A binder for this site on a MoxR family ATPase from Chloroflexota had to cover a helical surface rich in alanine, leucine and valine while accommodating the charged side chains around it, many of them arginines. The apolar part offered burial, whereas the charged border called for polar partners or access to water. Structures and binding outcomes throughout were computed, and none came from experiment.

The target sequence, possibly a single domain of the protein, was: MGYPSPEEERRLLTHLRRVHPIETLRPVTDTDTLAAMQPQVWDVHVDETLQDYIVALAGATREHPDLALGASPRASLALFRASQALAALRGRGHVLPEDVQTLAPDVLTHRLLLKPEAALRGRTPQGVMRDILSETPLPIT

The starting design, a 74-residue minibinder, was: HSELIRIIAIAAYVAAIAAEFGSPRQIRRLVRLLTREMNRRARREGLGRYRLDLEAEFDEDDDGRSITITVTVR

Modelled complex:
């Protein structure tokens, strides 16, 4: 028992495949490892105020005057779960607002649809997301 | 080594979640962040002799876009 050999270390490769529009995780040698990790990620605490913050961010995308379509509830759940995982990666058992803020552009922005008139004015989904993050109050409690 | 595997699995999980919603450019940016966070975490756990690299590959085929996330341990 001791440190893994270089060959054992290289065998930790993880392959995840996702097909559009149906997401299917293909089993690979490391897929059982990912399945074992899901319960540990889901145990990361998300305070009710942070849950409200995630909902508020998604809600702001749905109500933003420059957007025709905002973030789906599936995107909100994805942000919730990704925030738990990032907190765990950073060595914490709870989510902080900065975890959510770091991930929101990467999880929410791609599915935002601008209104045609906003696009003609030079608006971008990235700019709208940036504005929403700056304008949505951080949870204090 | 279970802690190293845990670090890798968490980062891959974040990347997989984000890939459902993000553009290729945004996912590549996130991959660089996750690579940094994985290695920072590994150093804190006494595993700093390992170098972890996370890569994302995008492929479009008859079934639509697929994303393969690979983590390499050196």

Each candidate carried one change to the best design so far, the current lead, and was compared with it.

The first candidate introduced A18Y in helix 1 of the binder, where Ala18 only grazed the target's Asp106 and Val107. The change was predicted to loosen the binder's hold on the target, and it was not kept. The variant could not be placed reliably, so no contacts could be assigned to Tyr18. A phenol ring may have needed more room than a position suited to a methyl group could offer.

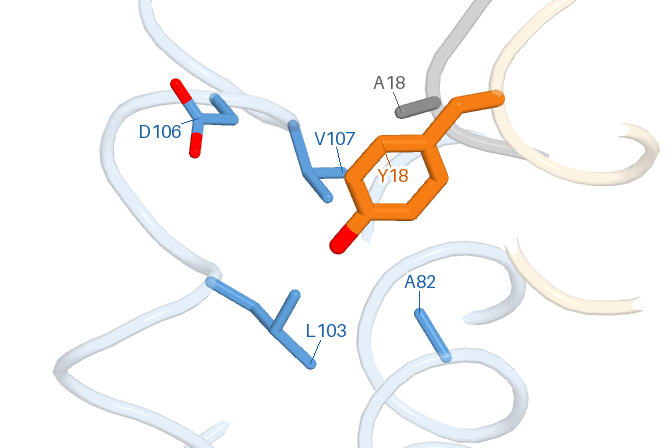
A18Y is shown near target Ala82, Leu103, Asp106 and Val107, with the old side chain gray, the new one orange and target residues blue. Throughout, dashed lines are the polar contacts of just the one model drawn; the description keeps to bonds found in a majority of the models.

S66P altered a serine in strand 2 of the binder that lay against the target's Arg17. It seemed to leave predicted affinity where it was, and was set aside. Pro66 made no lasting contact, the binder settled differently, and its Ile5 and Arg6 lost a contact with target Thr33 and a hydrogen bond to target Gln40, respectively. These interactions apparently contributed little.

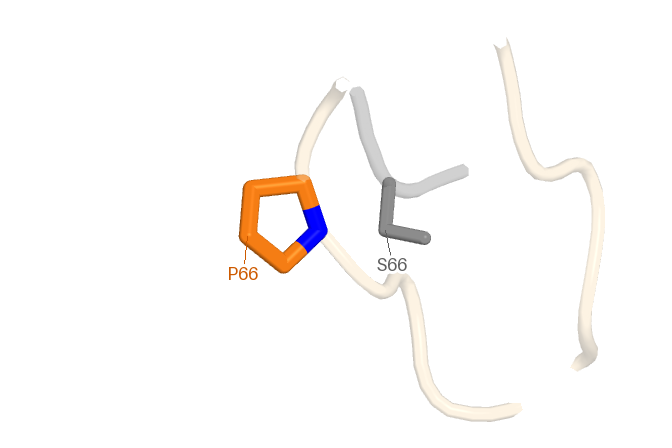
S66P is shown with the old binder laid onto the new pose and no target residue close enough to draw.

I5Y replaced the binder's Ile5, which rested on target Leu12 and Thr33 from the start of helix 1. Once it was made, the binder was expected to grip about as tightly as the current lead, which therefore stood. Tyr5 found no stable partner, and as the binder moved, its Arg6 left target Met37 and its Ile8 left target Leu12. The apolar contacts at this end of the helix thus appeared dispensable.

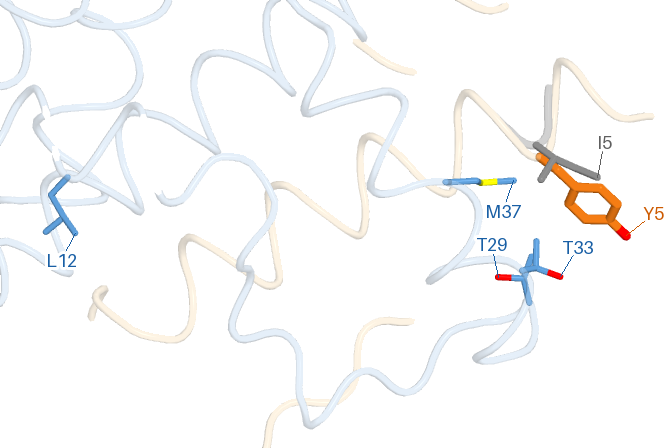
I5Y is shown with target Leu12, Thr29, Thr33 and Met37.

I5D put a carboxylate in place of the same isoleucine beside target Leu12 and Thr33. Modelled binding showed a gain, and this candidate became the current lead. Asp5 had no persistent target contact; the binder's Ile8 again left Leu12, while its Tyr13 reached target Leu34. Since tyrosine had also given up the isoleucine's contacts without benefit, their removal was an insufficient explanation. An acidic residue may have suited the helix amino terminus, or the arginine-rich stretch of the target around Leu12.

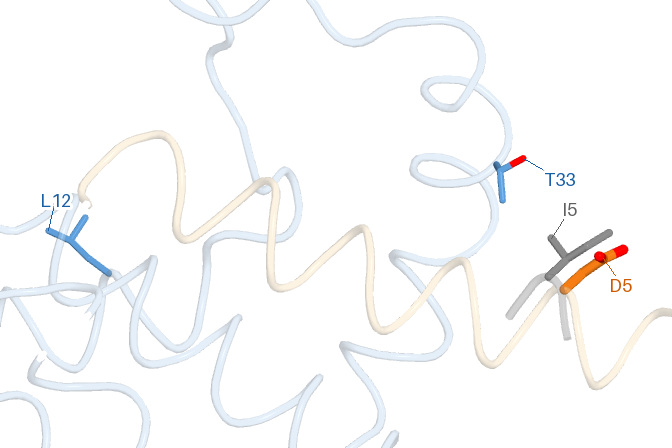
I5D is shown with target Leu12 and Thr33.

E20K reversed the charge of the binder's Glu20, late in helix 1, which formed a salt bridge with target Arg74. The mutant was predicted to bind just as the current lead did and was not adopted. Lys20 lacked the salt bridge but hydrogen-bonded through the backbone to target Arg111, and the binder's Tyr13 lost its contact with target Leu34. The ion pair was probably worth little, as is common where water competes for both charges.

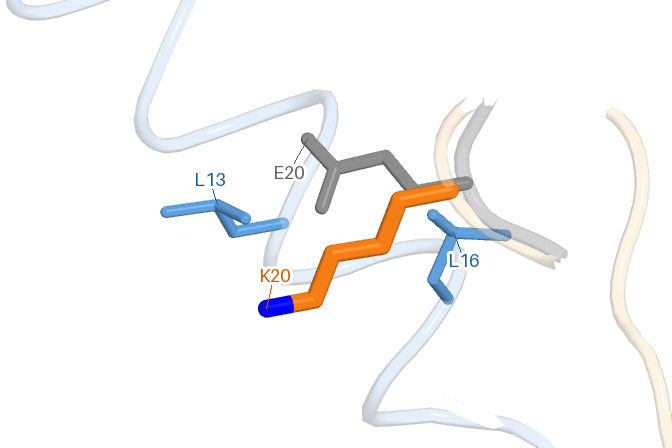
E20K is shown with target Leu13 and Leu16, the old binder laid onto the new pose.

I8A shortened a helix 1 residue of the binder that no longer had a regular target partner. It tightened the computed hold on the target and was carried forward alongside I5D. Ala8 was equally free of contacts, while the binder changed position and its Tyr13 drew away from target Leu34. The contacts did not explain the gain, although alanine favors helices more than a β-branched residue does and leaves less apolar surface unused.

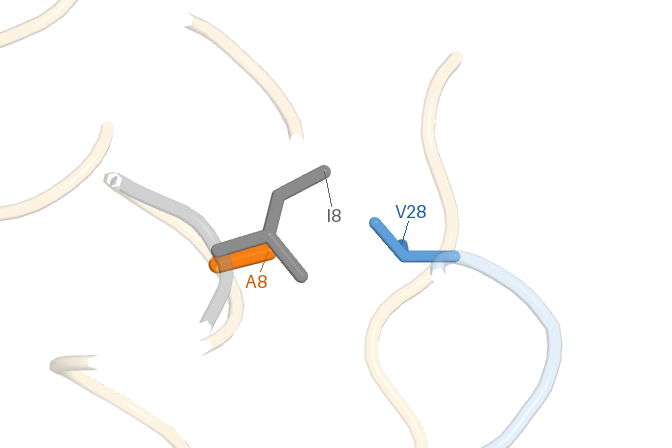
I8A is shown with target Val28.

L34F enlarged a residue in helix 2 of the binder that just brushed target Leu89. It appeared to lower predicted affinity and was dropped. Phe34 did engage target Leu86, Leu89 and Leu103, and in the altered arrangement the binder's Arg29, Glu37 and Arg44 added contacts with target Asp106, Leu86 and the Leu89 backbone, respectively. However, the binder's Tyr13 lost target Ala85, and its Ile17 lost target Ala82. The ring may have wedged helix 1 away from these alanines, at a cost that the new contacts did not repay.

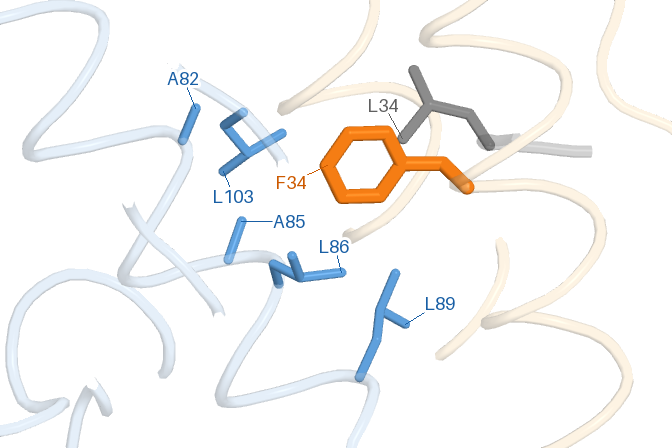
L34F is shown with target Ala82, Ala85, Leu86, Leu89 and Leu103.

Y13L changed the binder's Tyr13, midway along helix 1, which lay against target Gln38, Val41 and Ala85 and hydrogen-bonded to Trp42. With this change, the binder was predicted to grip far more tightly, and the candidate became the current lead. The binder reseated itself, with Leu13 nestled against Val41, Trp42 and Ala85. A compact aliphatic side chain probably fitted this largely apolar pocket better than a long ring whose hydroxyl had to be satisfied, and the fit evidently outweighed the lost hydrogen bond.

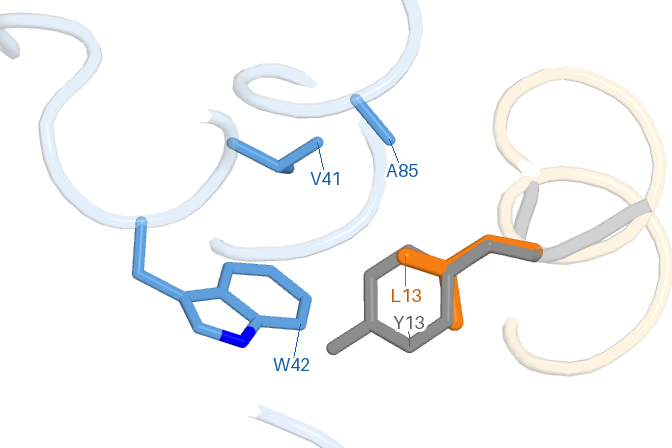
Y13L is shown with target Val41, Trp42 and Ala85, the old binder laid onto the new pose.

T68V exchanged a hydroxyl for a methyl group in strand 2 of the binder, where Thr68 touched target Arg17. Modelled binding was at parity with the current lead, and threonine stayed. Val68 kept that contact and added target His15. The two side chains have similar shapes, and extra apolar surface probably earned little beside such polar neighbors.

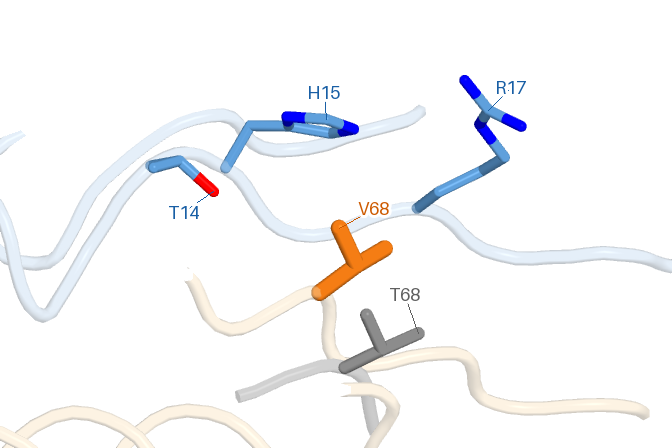
T68V is shown with target Thr14, His15 and Arg17.

S23L affected the loop between the binder's helices, where Ser23 sat against target His110. The mutant was expected to bind less avidly than the current lead and was discarded. Leu23 still met His110, but the binder was displaced and its Glu20 lost the backbone hydrogen bond to target Arg111. Serine just ahead of a helix often caps it, so leucine may have both unsettled the turn and crowded the histidine.

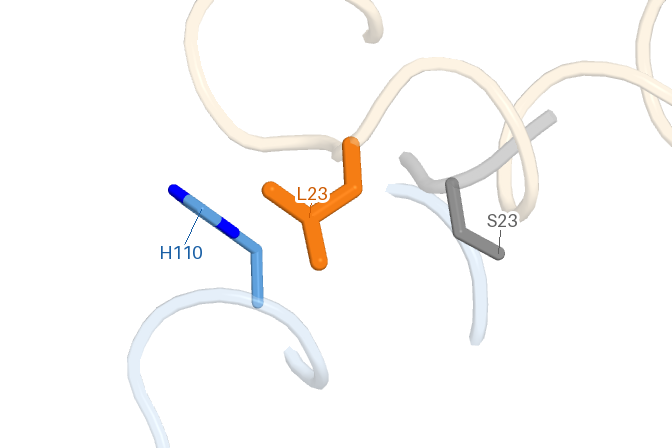
S23L is shown with target His110.

R44S truncated the binder's Arg44 in helix 2, a hydrogen-bond donor to the backbone of target Arg90. The predicted hold remained as it was, and the change was not retained. Ser44 made no consistent contact with the target. A hydrogen bond from a long, flexible side chain at the edge of the interface apparently yielded little net benefit.

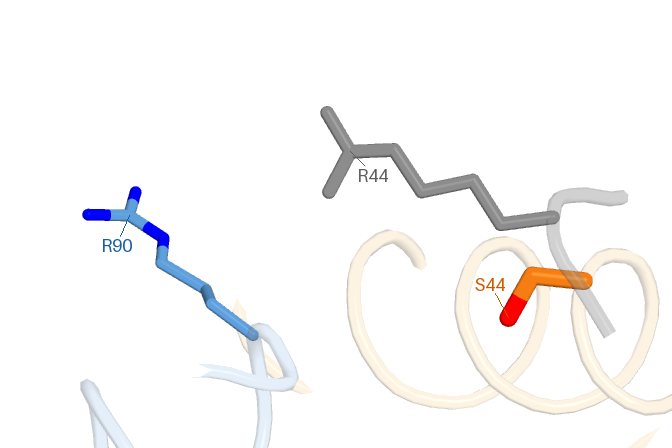
R44S is shown with target Arg90.

R65I removed a positive charge from strand 2 of the binder. Arg65 had been near target Arg18 in the starting design but had no settled partner in the current lead. Computed affinity seemed unaffected, and arginine remained. Ile65 also stayed clear of the target, which suggested that there was no longer any appreciable repulsion to relieve.

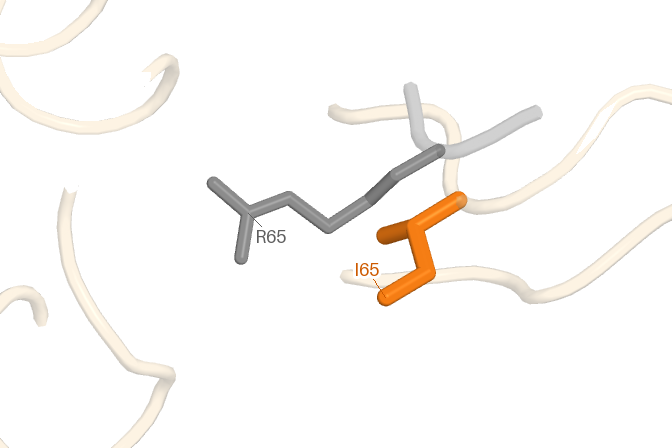
R65I is shown with the old binder laid onto the new pose and no target residue within drawing range.

M38L altered a methionine in helix 2 of the binder that made glancing contact with target Leu89. After the change, the binder was expected to grip about as firmly as before, so the current lead was kept. Despite some movement of the binder, Leu38 met Leu89 just as lightly. Either apolar side chain seemed adequate for so marginal a contact.

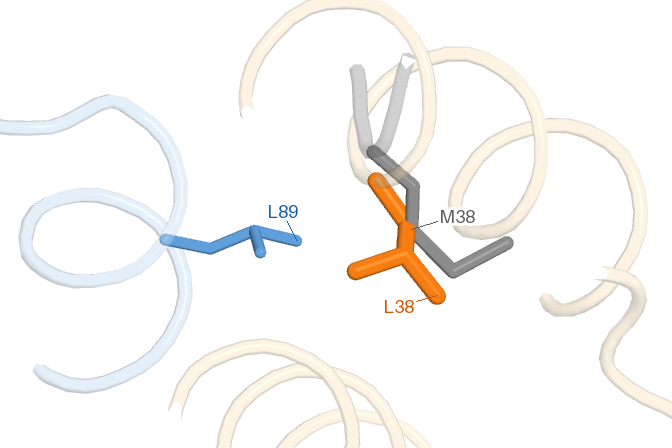
M38L is shown with target Leu89.

E20P returned to the binder's Glu20, whose contact by this stage was a backbone hydrogen bond to target Arg111. The modelled result was a gain in binding, and the change joined I5D/I8A/Y13L in the current lead. Pro20 only skimmed target Leu16 and Arg18. The binder's Thr68 gained target Leu13, while its Ile10 lost target Ala85 and its Leu30 lost target Asp106. These contacts offered no clear explanation. Because lysine had made no difference, albeit in an earlier lead, loss of the negative charge was an unlikely cause; proline may instead have shaped the end of helix 1 favorably.

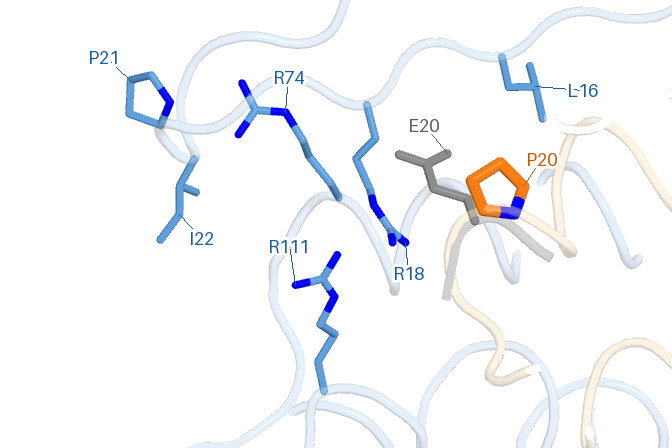
E20P is shown with target Leu16, Arg18, Pro21, Ile22, Arg74 and Arg111.

A9Q lengthened the binder's Ala9, which faced target Gln38 from helix 1. The mutant was predicted to bind as avidly as the current lead and was not taken further. Gln9 touched target Leu16, Met37 and Gln38 and hydrogen-bonded to the last, while the binder's Ser66 reached target Arg11. The cost of ordering and desolvating an amide may have offset these additions.

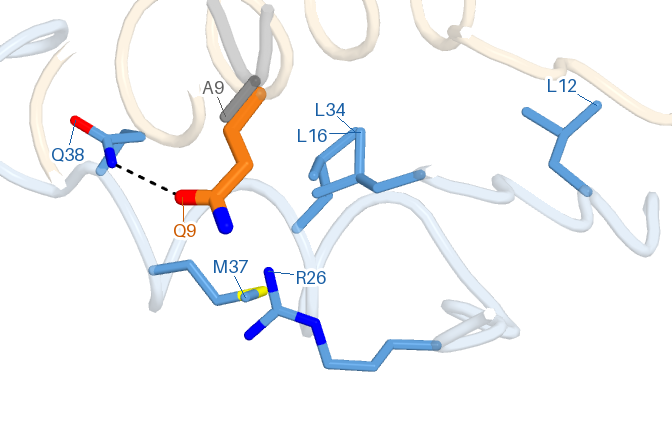
A9Q is shown with target Leu12, Leu16, Arg26, Leu34, Met37 and Gln38.

I69L moved a side-chain branch in strand 2 of the binder, where Ile69 lay loosely beside target Leu12, Leu13 and Thr14. The computed hold was unchanged, and isoleucine was retained. Leu69 rested on Thr14 and formed a main-chain hydrogen bond with target Leu16. The binder's Ile10 regained target Ala85, and its Pro20 and Gln26 made backbone-mediated hydrogen bonds with target Arg111 and Pro105. Against this, its Arg29 lost a hydrogen bond to the target Thr102 backbone and its Thr68 left target Leu13. The exchanges apparently balanced.

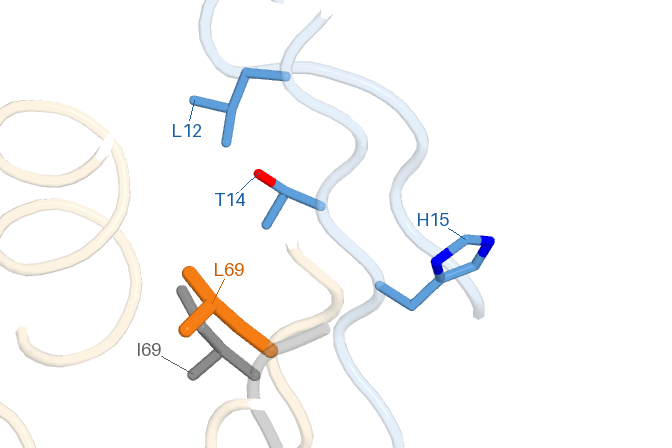
I69L is shown with target Leu12, Thr14 and His15.

V73I added a methylene near the end of the binder's strand 2, where Val73 hardly reached the target stretch from Glu7 to Arg10. It appeared to leave predicted affinity at the same level and was passed over. Ile73 lay against target Arg18 instead. This charged loop probably gave an aliphatic group little opportunity for burial.

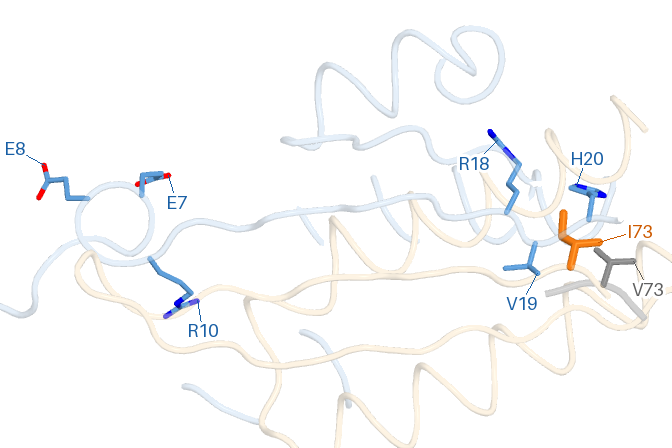
V73I is shown with target Glu7, Glu8, Arg10, Arg18, Val19 and His20.

A9W placed an indole at the binder's Ala9, opposite target Gln38. With tryptophan there, the binder was expected to grip no more or less tightly than the current lead, and alanine stayed. Trp9 lay against target Leu34 and Met37; the binder's Leu30 gained target Leu103, and its Arg29 lost the hydrogen bond to the target Thr102 backbone. Together with the glutamine result, this suggested that position 9 had room to spare but offered little reward for filling it.

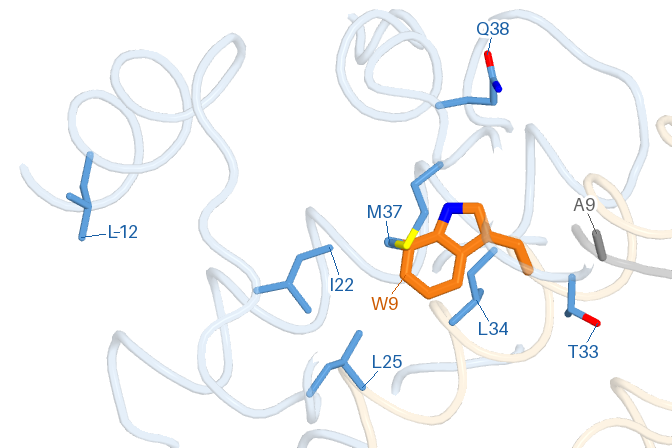
A9W is shown with target Leu12, Ile22, Leu25, Thr33, Leu34, Met37 and Gln38.

The best design overall carried I5D/I8A/Y13L/E20P and was predicted, with a confidently modelled interface, to bind far better than the starting design. Its sequence was: HSELDRIAAIAALVAAIAAPFGSPRQIRRLVRLLTREMNRRARREGLGRYRLDLEAEFDEDDDGRSITITVTVR

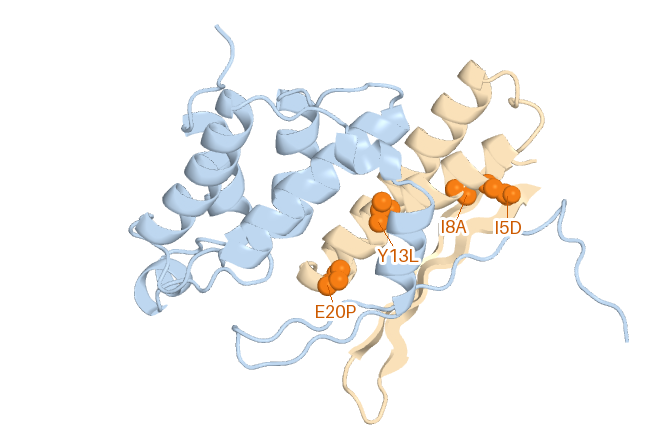
The final complex is shown with the target pale blue, the binder pale orange and the side chains that differ from the start as orange spheres.

The predictions favored a closely fitted apolar face on binder helix 1. Leucine at position 13 gave the largest gain and finally lay among target Leu34, Ala35, Val41, Trp42 and Ala85. Around it, the binder's Ile10 and Ala11 met target Leu89, Val14 covered Ala85, Ile17 reached Trp42, Ala78, Arg81 and Ala82, and Phe21 covered Arg74, Ala75, Ala78 and Val107. Helix 2 supplied a polar border, with the binder's Arg29 and Glu37 forming salt bridges to target Asp106 and Arg90. These supporting residues were never varied, so their importance was inferred from structure alone.

Elsewhere on the binder, the predictions favored aspartate at position 5, which paired with target Arg10 in the final model, alanine at 8 and proline at 20. They argued against tyrosine at 13 and against added bulk in the form of Tyr18, Leu23 or Phe34. The changes tried at positions 9, 38 and 44 and along strand 2 made little difference. Overall, modelled binding benefited more from a good fit against the target's apolar helices than from additional contacts at their margins.